Researcher: The target is the cysteine desulfuration protein SufE from Devosia: MTQPQAFQDIADNLAFLDDWEDRLNYLIELGQALPDMPETDKSAENKVKGCVSNVWLVSSVDRSSGAPVMRFRGQSDAIITKGLVAVLIALYSDRPAAEIAETDAIEWFKKVGLSEHLGMQRSNGLVAMVNRIRTEGKALS

The starting nanobody, numbered sequentially along its chain, is: QLQLVESGGGLVQAGGSMRLSCAASRNILNSLRGWHRQAPGKQRELVAKIKDDDTYYADSVKGRFTISRDNTKNTVYLQMNSLKVEDTAVYYCAAFDSYAARIYWGQGTQVTVSS

This is the structural model for those sequences.
């Protein structure tokens, strides 16, 4: 099975766009569409360590199909980082934990040329977010 | 909101030519416009795009396909020459509205190349 359709749509759109400003504006739009997060979820436990900006990630597990399927909600107070969170949710949410553990979003960001325009702080934050998601997936596998 | 309407698809024999059109419901001058295609069981792929006078073509169609635009008609064309069976796919046009920061897609038009 290939990547989720929501993520594939994002990847296709980014491949269509020619320059960084258009890609950046698209990413910002994705982040603005993230659902609101209750203040009770913006806790220290849910905060992703290693991000300069505030990033909160909330996971849940659905075992109704037998295997653990993870779902993610996320938010950030930085507009570009919200877009990165939206992309990661599109890639990782609603998937078996075992698939999450084996999915490397960092390689995709490199292939599409996004990582080279993020700068060091955002690139490190992206790695921290991906590591947390994959570690949670591995723990449930 | 922006609507895109493709036309011109259909059945053509290998070696033949076909022109696709994509009309936009309003003026989006000098916007990024393009064509993607998706064959059965395959991932959607970018075929060609145009912004201002700059064009891009996928390697698989270079020299055979030409993208052009007529801003007076808000329309983008894809001229497809020397068609191959491998070109069989649903072709989707796309436009990026930089003001709204959104990409709009057409409904798709089927191109079938028979041997």

Modeller: All the structures and binding outcomes here are computed rather than measured.

Researcher: The first trial is p.Asp54Ser, at a CDR2 position with no steady target contact. Does it retain, exceed or fall short of the starting design's binding?

Modeller: It is predicted to retain it. Ser54 makes no steady contact either. Binder Arg44 gains a salt bridge to target Asp12 without evident benefit, and the starting sequence remains the working design.

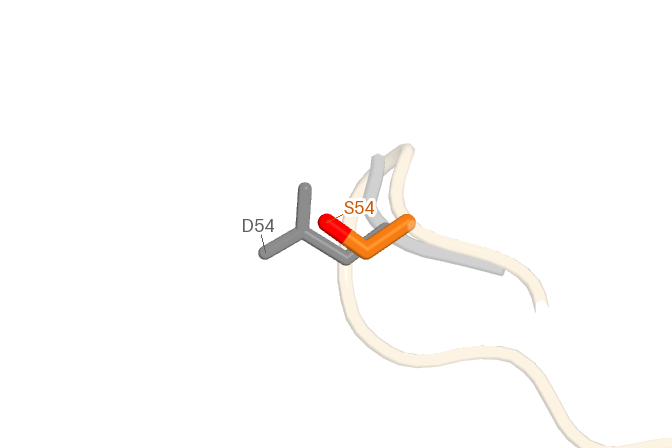
The p.Asp54Ser site, old side chain gray and new orange, with no target residue (otherwise blue) near enough to draw. Only one of the repeated predictions is pictured each time, with dashes for its possible hydrogen bonds; the text follows the consensus of the predictions, so the two can differ.

Researcher: Ile103 in CDR3 rests against target Asn13, Phe16 and Leu17. Would p.Ile103Tyr make a stronger or weaker binder?

Modeller: Weaker, by prediction. No reliable pose emerges, so the new contacts are unknown. The larger ring may not fit where isoleucine sits.

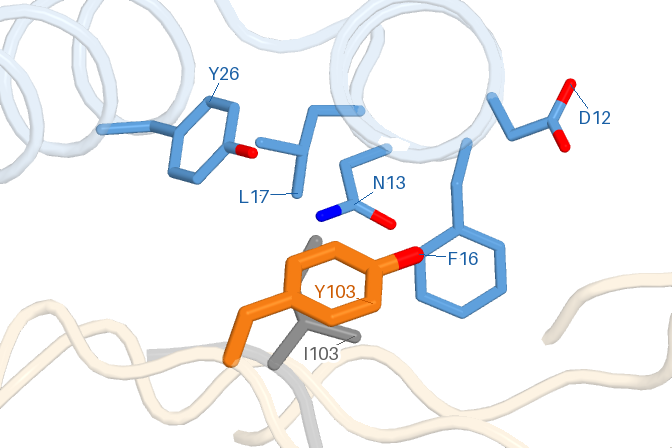
The p.Ile103Tyr change with target Asp12, Asn13, Phe16, Leu17 and Tyr26.

Researcher: Ala94 in CDR3 touches target Phe16. Is p.Ala94Phe likely to strengthen binding?

Modeller: No, it is predicted to weaken it, and the binder's placement becomes uncertain. Aromatic rings can pair well, but this spot may only have room for something small.

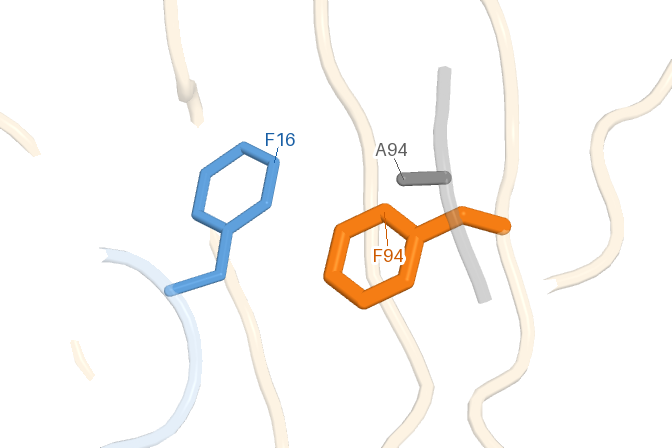
The p.Ala94Phe change beside target Phe16.

Researcher: Gly34 in CDR1 grazes target Phe16, while Phe96 in CDR3 lies against target Leu17 and Asp22. How does p.Gly34Ile + p.Phe96Leu affect affinity?

Modeller: It lowers predicted affinity, leaving no dependable pose. Crowding at 34 or losing the ring at 96 could be responsible; this trial cannot separate them.

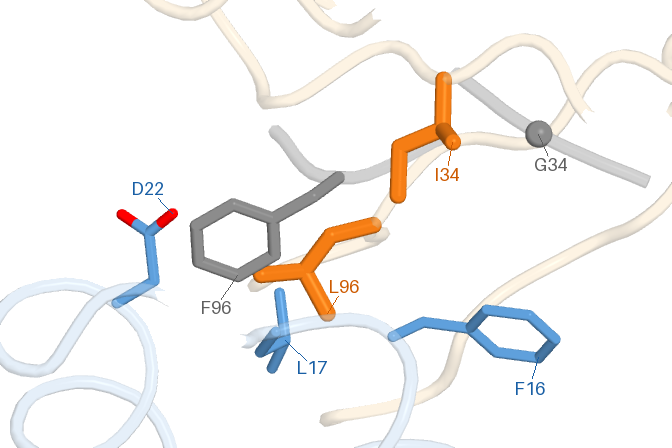
The p.Gly34Ile + p.Phe96Leu changes with target Phe16, Leu17 and Asp22.

Researcher: Imagine p.Leu32Ile + p.Ala100Ile + p.Ala101Tyr + p.Ile103Thr. Leu32 in CDR1 contacts target Phe16, Leu17 and Asp18. In CDR3, Ala100 brushes target Glu29, Ala101 meets target Asn25, and Ile103 covers target Asn13, Phe16 and Leu17. How would affinity compare?

Modeller: Computed affinity is higher, and this becomes the working design. The pose shifts. Tyr101 lies against target Leu17, Tyr26 and Glu29, and both its backbone and Thr103 hydrogen-bond to target Asn13. Ile32 keeps only target Phe16, and Ile100 has no steady partner.

Elsewhere, binder Arg44 forms a salt bridge with target Asp12, and binder Leu46 meets target Ala15. Binder Phe96 trades target Asp22 for Asn13, while binder Lys51 loses its salt bridges to target Asp19 and Asp22. The new packing and hydrogen bonds plausibly outweigh the losses, though no single change can take the credit.

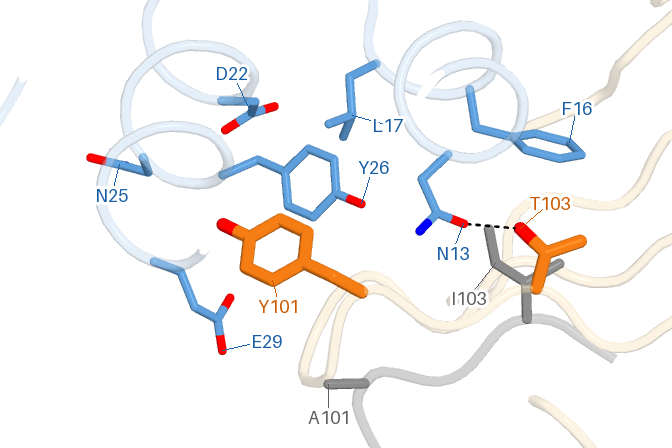
The p.Ala101Tyr + p.Ile103Thr changes, old binder laid onto the new pose, with target Asn13, Leu17, Tyr26 and Glu29.

Researcher: Does p.Asp54Glu + p.Phe96Leu + p.Ser98Glu + p.Tyr101His tend to improve or spoil binding? Binder Asp54 and Ser98 lack steady contacts, Phe96 touches target Asn13, Phe16 and Leu17, and Tyr101 has the contacts just described.

Modeller: It badly spoils predicted binding, and no trustworthy pose remains. Shrinking two aromatic contact residues is a likely cause, although adding negative charge near an acidic surface could contribute.

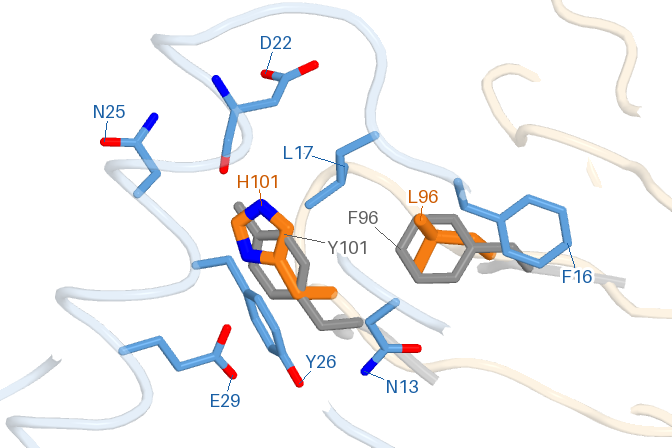
The p.Phe96Leu + p.Tyr101His changes with target Asn13, Phe16, Leu17, Tyr26 and Glu29.

Researcher: Binder Gly34 skims target Phe16, and Thr103 hydrogen-bonds to target Asn13. Does p.Gly34Gln + p.Thr103Met retain, exceed or fall short of the working design's binding?

Modeller: It falls far short in the prediction, with no settled placement. Methionine lacks threonine's hydroxyl, and glutamine may crowd target Phe16; either could matter.

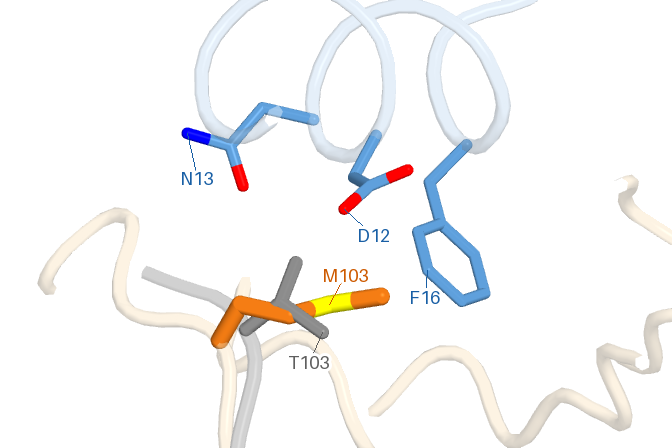
The p.Thr103Met change, overlaid on the earlier pose, with target Asp12, Asn13 and Phe16.

Researcher: Arg33 in CDR1 has only marginal contact with target Phe16. Would you call p.Arg33Met stronger or weaker?

Modeller: Stronger, as modelled, so Met33 joins the working design. It is just as marginal at the interface, and the contacts don't explain the gain.

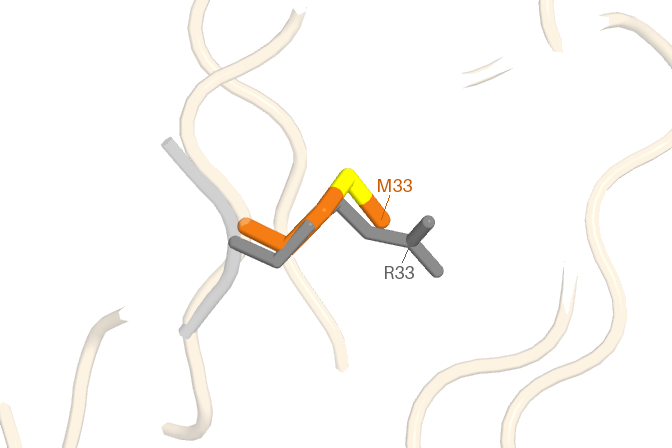
The p.Arg33Met site, with no target residue close enough to draw.

Researcher: Binder Phe96 sits against target Asn13, Phe16 and Leu17. Is p.Phe96Met likely to strengthen binding?

Modeller: No, it is expected to weaken it greatly. Met96 touches the same three residues and binder Thr103 gains contact with target Phe16, but binder Tyr101 loses its backbone hydrogen bond to target Asn13. The rigid ring may brace CDR3 in a way flexible methionine cannot.

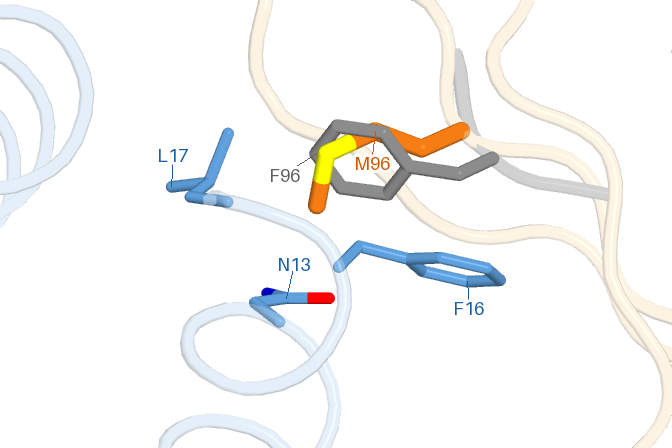
The p.Phe96Met change with target Asn13, Phe16 and Leu17.

Researcher: How does p.Ile32Leu + p.Gly34Leu + p.Ala94Thr + p.Tyr101Leu affect affinity? Binder Ile32, Ala94 and, faintly, Gly34 touch target Phe16; Tyr101 engages target Asn13, Leu17, Tyr26 and Glu29.

Modeller: Predicted affinity drops sharply, and the pose is unresolved. Extra bulk around target Phe16, loss of tyrosine's broad surface, or both may be responsible.

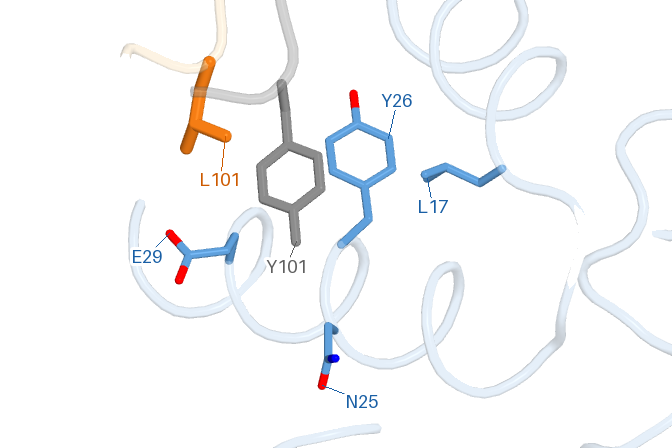
The p.Tyr101Leu change, overlaid on the earlier pose, with target Leu17, Asn25, Tyr26 and Glu29.

Researcher: Imagine p.Ile32Tyr + p.Gly34Tyr + p.Lys49Ile + p.Ala94Leu. All four positions border target Phe16. Lys49 in CDR2 also hydrogen-bonds to target Ala15's backbone and forms a salt bridge with target Asp18. How would affinity compare?

Modeller: It is computed to be much lower, without a credible pose. Isoleucine cannot make lysine's polar contacts, and three enlarged side chains may overfill the space for target Phe16.

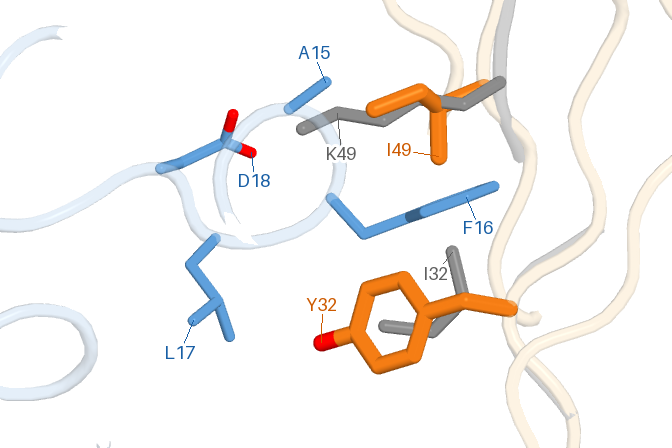
The p.Ile32Tyr + p.Lys49Ile changes, overlaid on the earlier pose, with target Ala15, Phe16, Leu17 and Asp18.

Researcher: Does p.Phe96Leu alone, replacing the ring against target Asn13, Phe16 and Leu17, improve or spoil binding?

Modeller: It severely spoils modelled binding. Leu96 keeps target Phe16 and Leu17 but loses Asn13. Binder Lys51 regains its salt bridge to target Asp22, while binder Gln43 loses contact with target Gln3. As with methionine, hydrophobicity alone seems insufficient here.

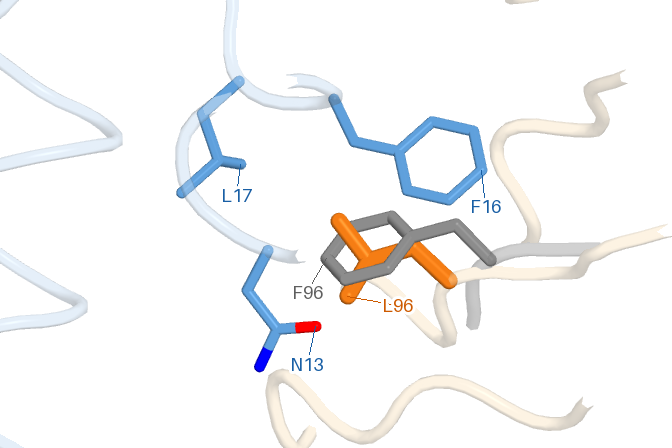
The p.Phe96Leu change with target Asn13, Phe16 and Leu17.

Researcher: Binder Thr103 hydrogen-bonds to target Asn13. Does p.Thr103Leu match, exceed or fall short of the working design?

Modeller: Its predicted binding falls far short, and it cannot be placed reliably. Leucine's side chain is larger and cannot hydrogen-bond. The starting pose accommodates isoleucine, but the shifted one appears to prefer something small and polar.

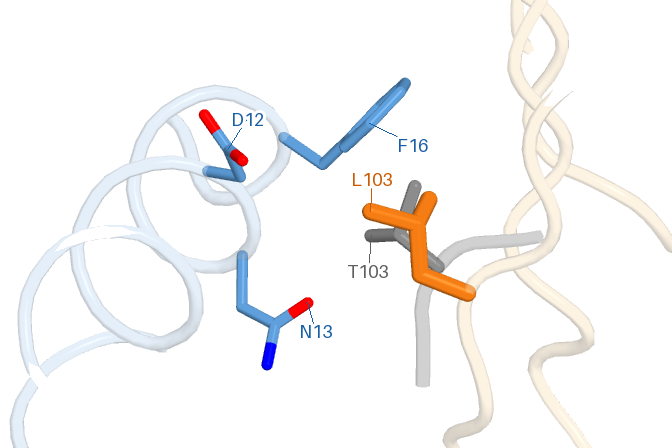
The p.Thr103Leu change, overlaid on the earlier pose, with target Asp12, Asn13 and Phe16.

Researcher: Would p.Lys49Gln + p.Phe96Ile + p.Arg102Lys + p.Thr103Asn be stronger or weaker? Binder Lys49 contacts target Ala15, Phe16 and Asp18. The other three meet target Asn13, Arg102 only lightly, with Phe96 also covering target Phe16 and Leu17.

Modeller: Much weaker, by prediction, with no clear pose. Losing the charge at 49 and the ring at 96 are plausible causes, and asparagine may not reproduce threonine's bonding geometry.

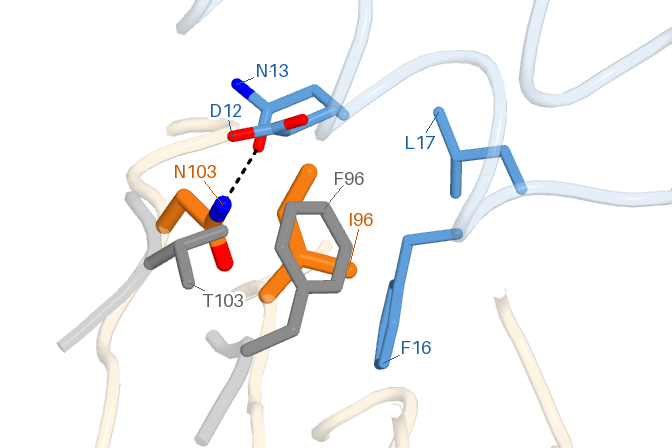
The p.Phe96Ile + p.Thr103Asn changes with target Asp12, Asn13, Phe16 and Leu17.

Researcher: Ser31 in CDR1 has no steady target contact, and Arg102 in CDR3 just brushes target Asn13. Is p.Ser31Tyr + p.Arg102Lys likely to strengthen binding?

Modeller: Yes, that is the prediction, and both enter the working design. Tyr31 finds no steady partner, and Lys102 still only grazes target Asn13. Framework Gln43 gains a hydrogen bond to target Gln3's backbone, which may help, but neither changed residue's contacts explain the gain.

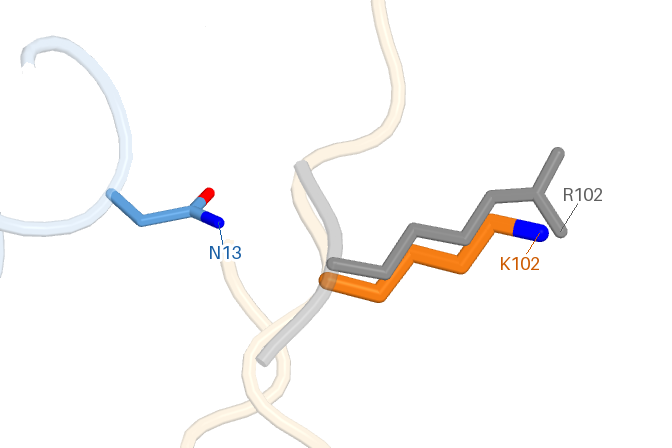
The p.Arg102Lys change beside target Asn13.

Researcher: Binder Lys49 and Ala94 both touch target Phe16, with the lysine also bonding to target Ala15 and Asp18. What does p.Lys49Arg + p.Ala94Leu do to affinity?

Modeller: It lowers computed affinity greatly, leaving the pose in doubt. Arginine keeps the charge but alters its reach, and leucine may crowd position 94, as suspected for phenylalanine.

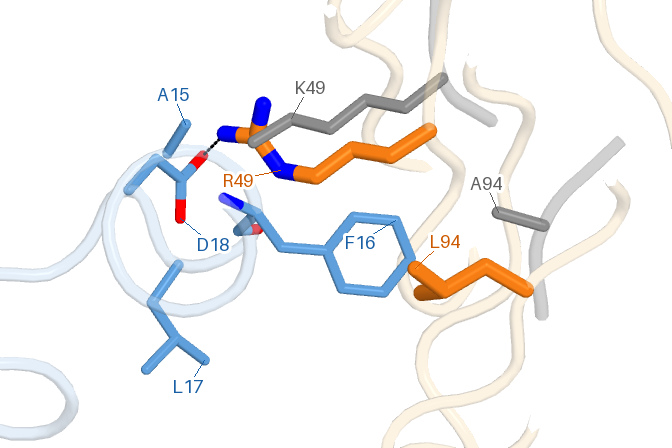
The p.Lys49Arg + p.Ala94Leu changes with target Ala15, Phe16, Leu17 and Asp18.

Researcher: Imagine p.Met33Phe + p.Phe96Tyr. Binder Met33 scarcely reaches target Phe16, while Phe96 rests on target Asn13, Phe16 and Leu17. How would affinity compare?

Modeller: It is predicted to be far lower, with no convincing pose. Tyrosine's added hydroxyl may not fit at 96, or the ring at 33 may disturb CDR1.

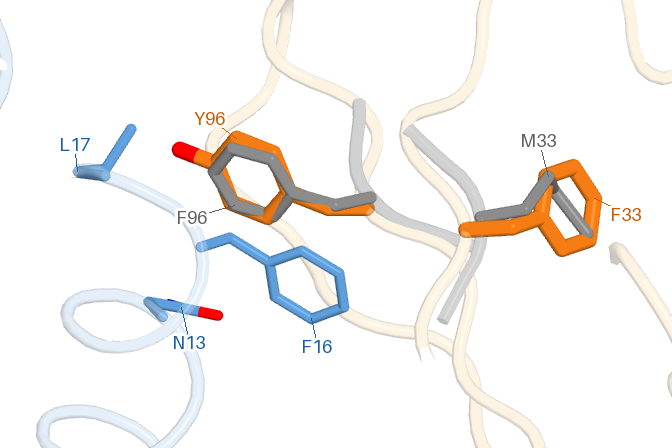
The p.Met33Phe + p.Phe96Tyr changes with target Asn13, Phe16 and Leu17.

Researcher: Which design is best overall?

Modeller: The one carrying p.Ser31Tyr + p.Leu32Ile + p.Arg33Met + p.Ala100Ile + p.Ala101Tyr + p.Arg102Lys + p.Ile103Thr: QLQLVESGGGLVQAGGSMRLSCAASRNILNYIMGWHRQAPGKQRELVAKIKDDDTYYADSVKGRFTISRDNTKNTVYLQMNSLKVEDTAVYYCAAFDSYIYKTYWGQGTQVTVSS

Its predicted binding is far better than the starting design's, with moderate confidence in the interface.

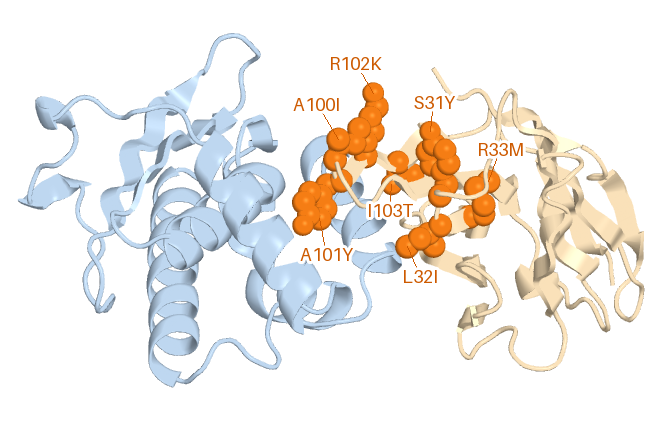
The whole final complex, target pale blue and binder pale orange, with side chains differing from the start as orange spheres.

Researcher: What does this target want from a binder?

Modeller: The predictions favor enclosing target Phe16 with binder Ile32, His36, Lys49, Ala94 and Phe96. Phenylalanine at 96 and small, polar threonine at 103, bonded to target Asn13, have the clearest support from single changes, followed by small alanine at 94.

Combined changes suggest keeping a broad tyrosine at 101, against target Leu17, Asn25, Tyr26 and Glu29, and a positive lysine at 49 for target Asp18. The framework contributes too: Gln43 hydrogen-bonds to target Gln3 and Gln8, Arg44 and Trp105 meet target Asp12, and Leu46 covers target Ala15.

The predictions disfavor methionine or leucine at binder position 96 and added bulk at 94 or 103. They also lean against enlarging binder Gly34, although that is only tried alongside other changes.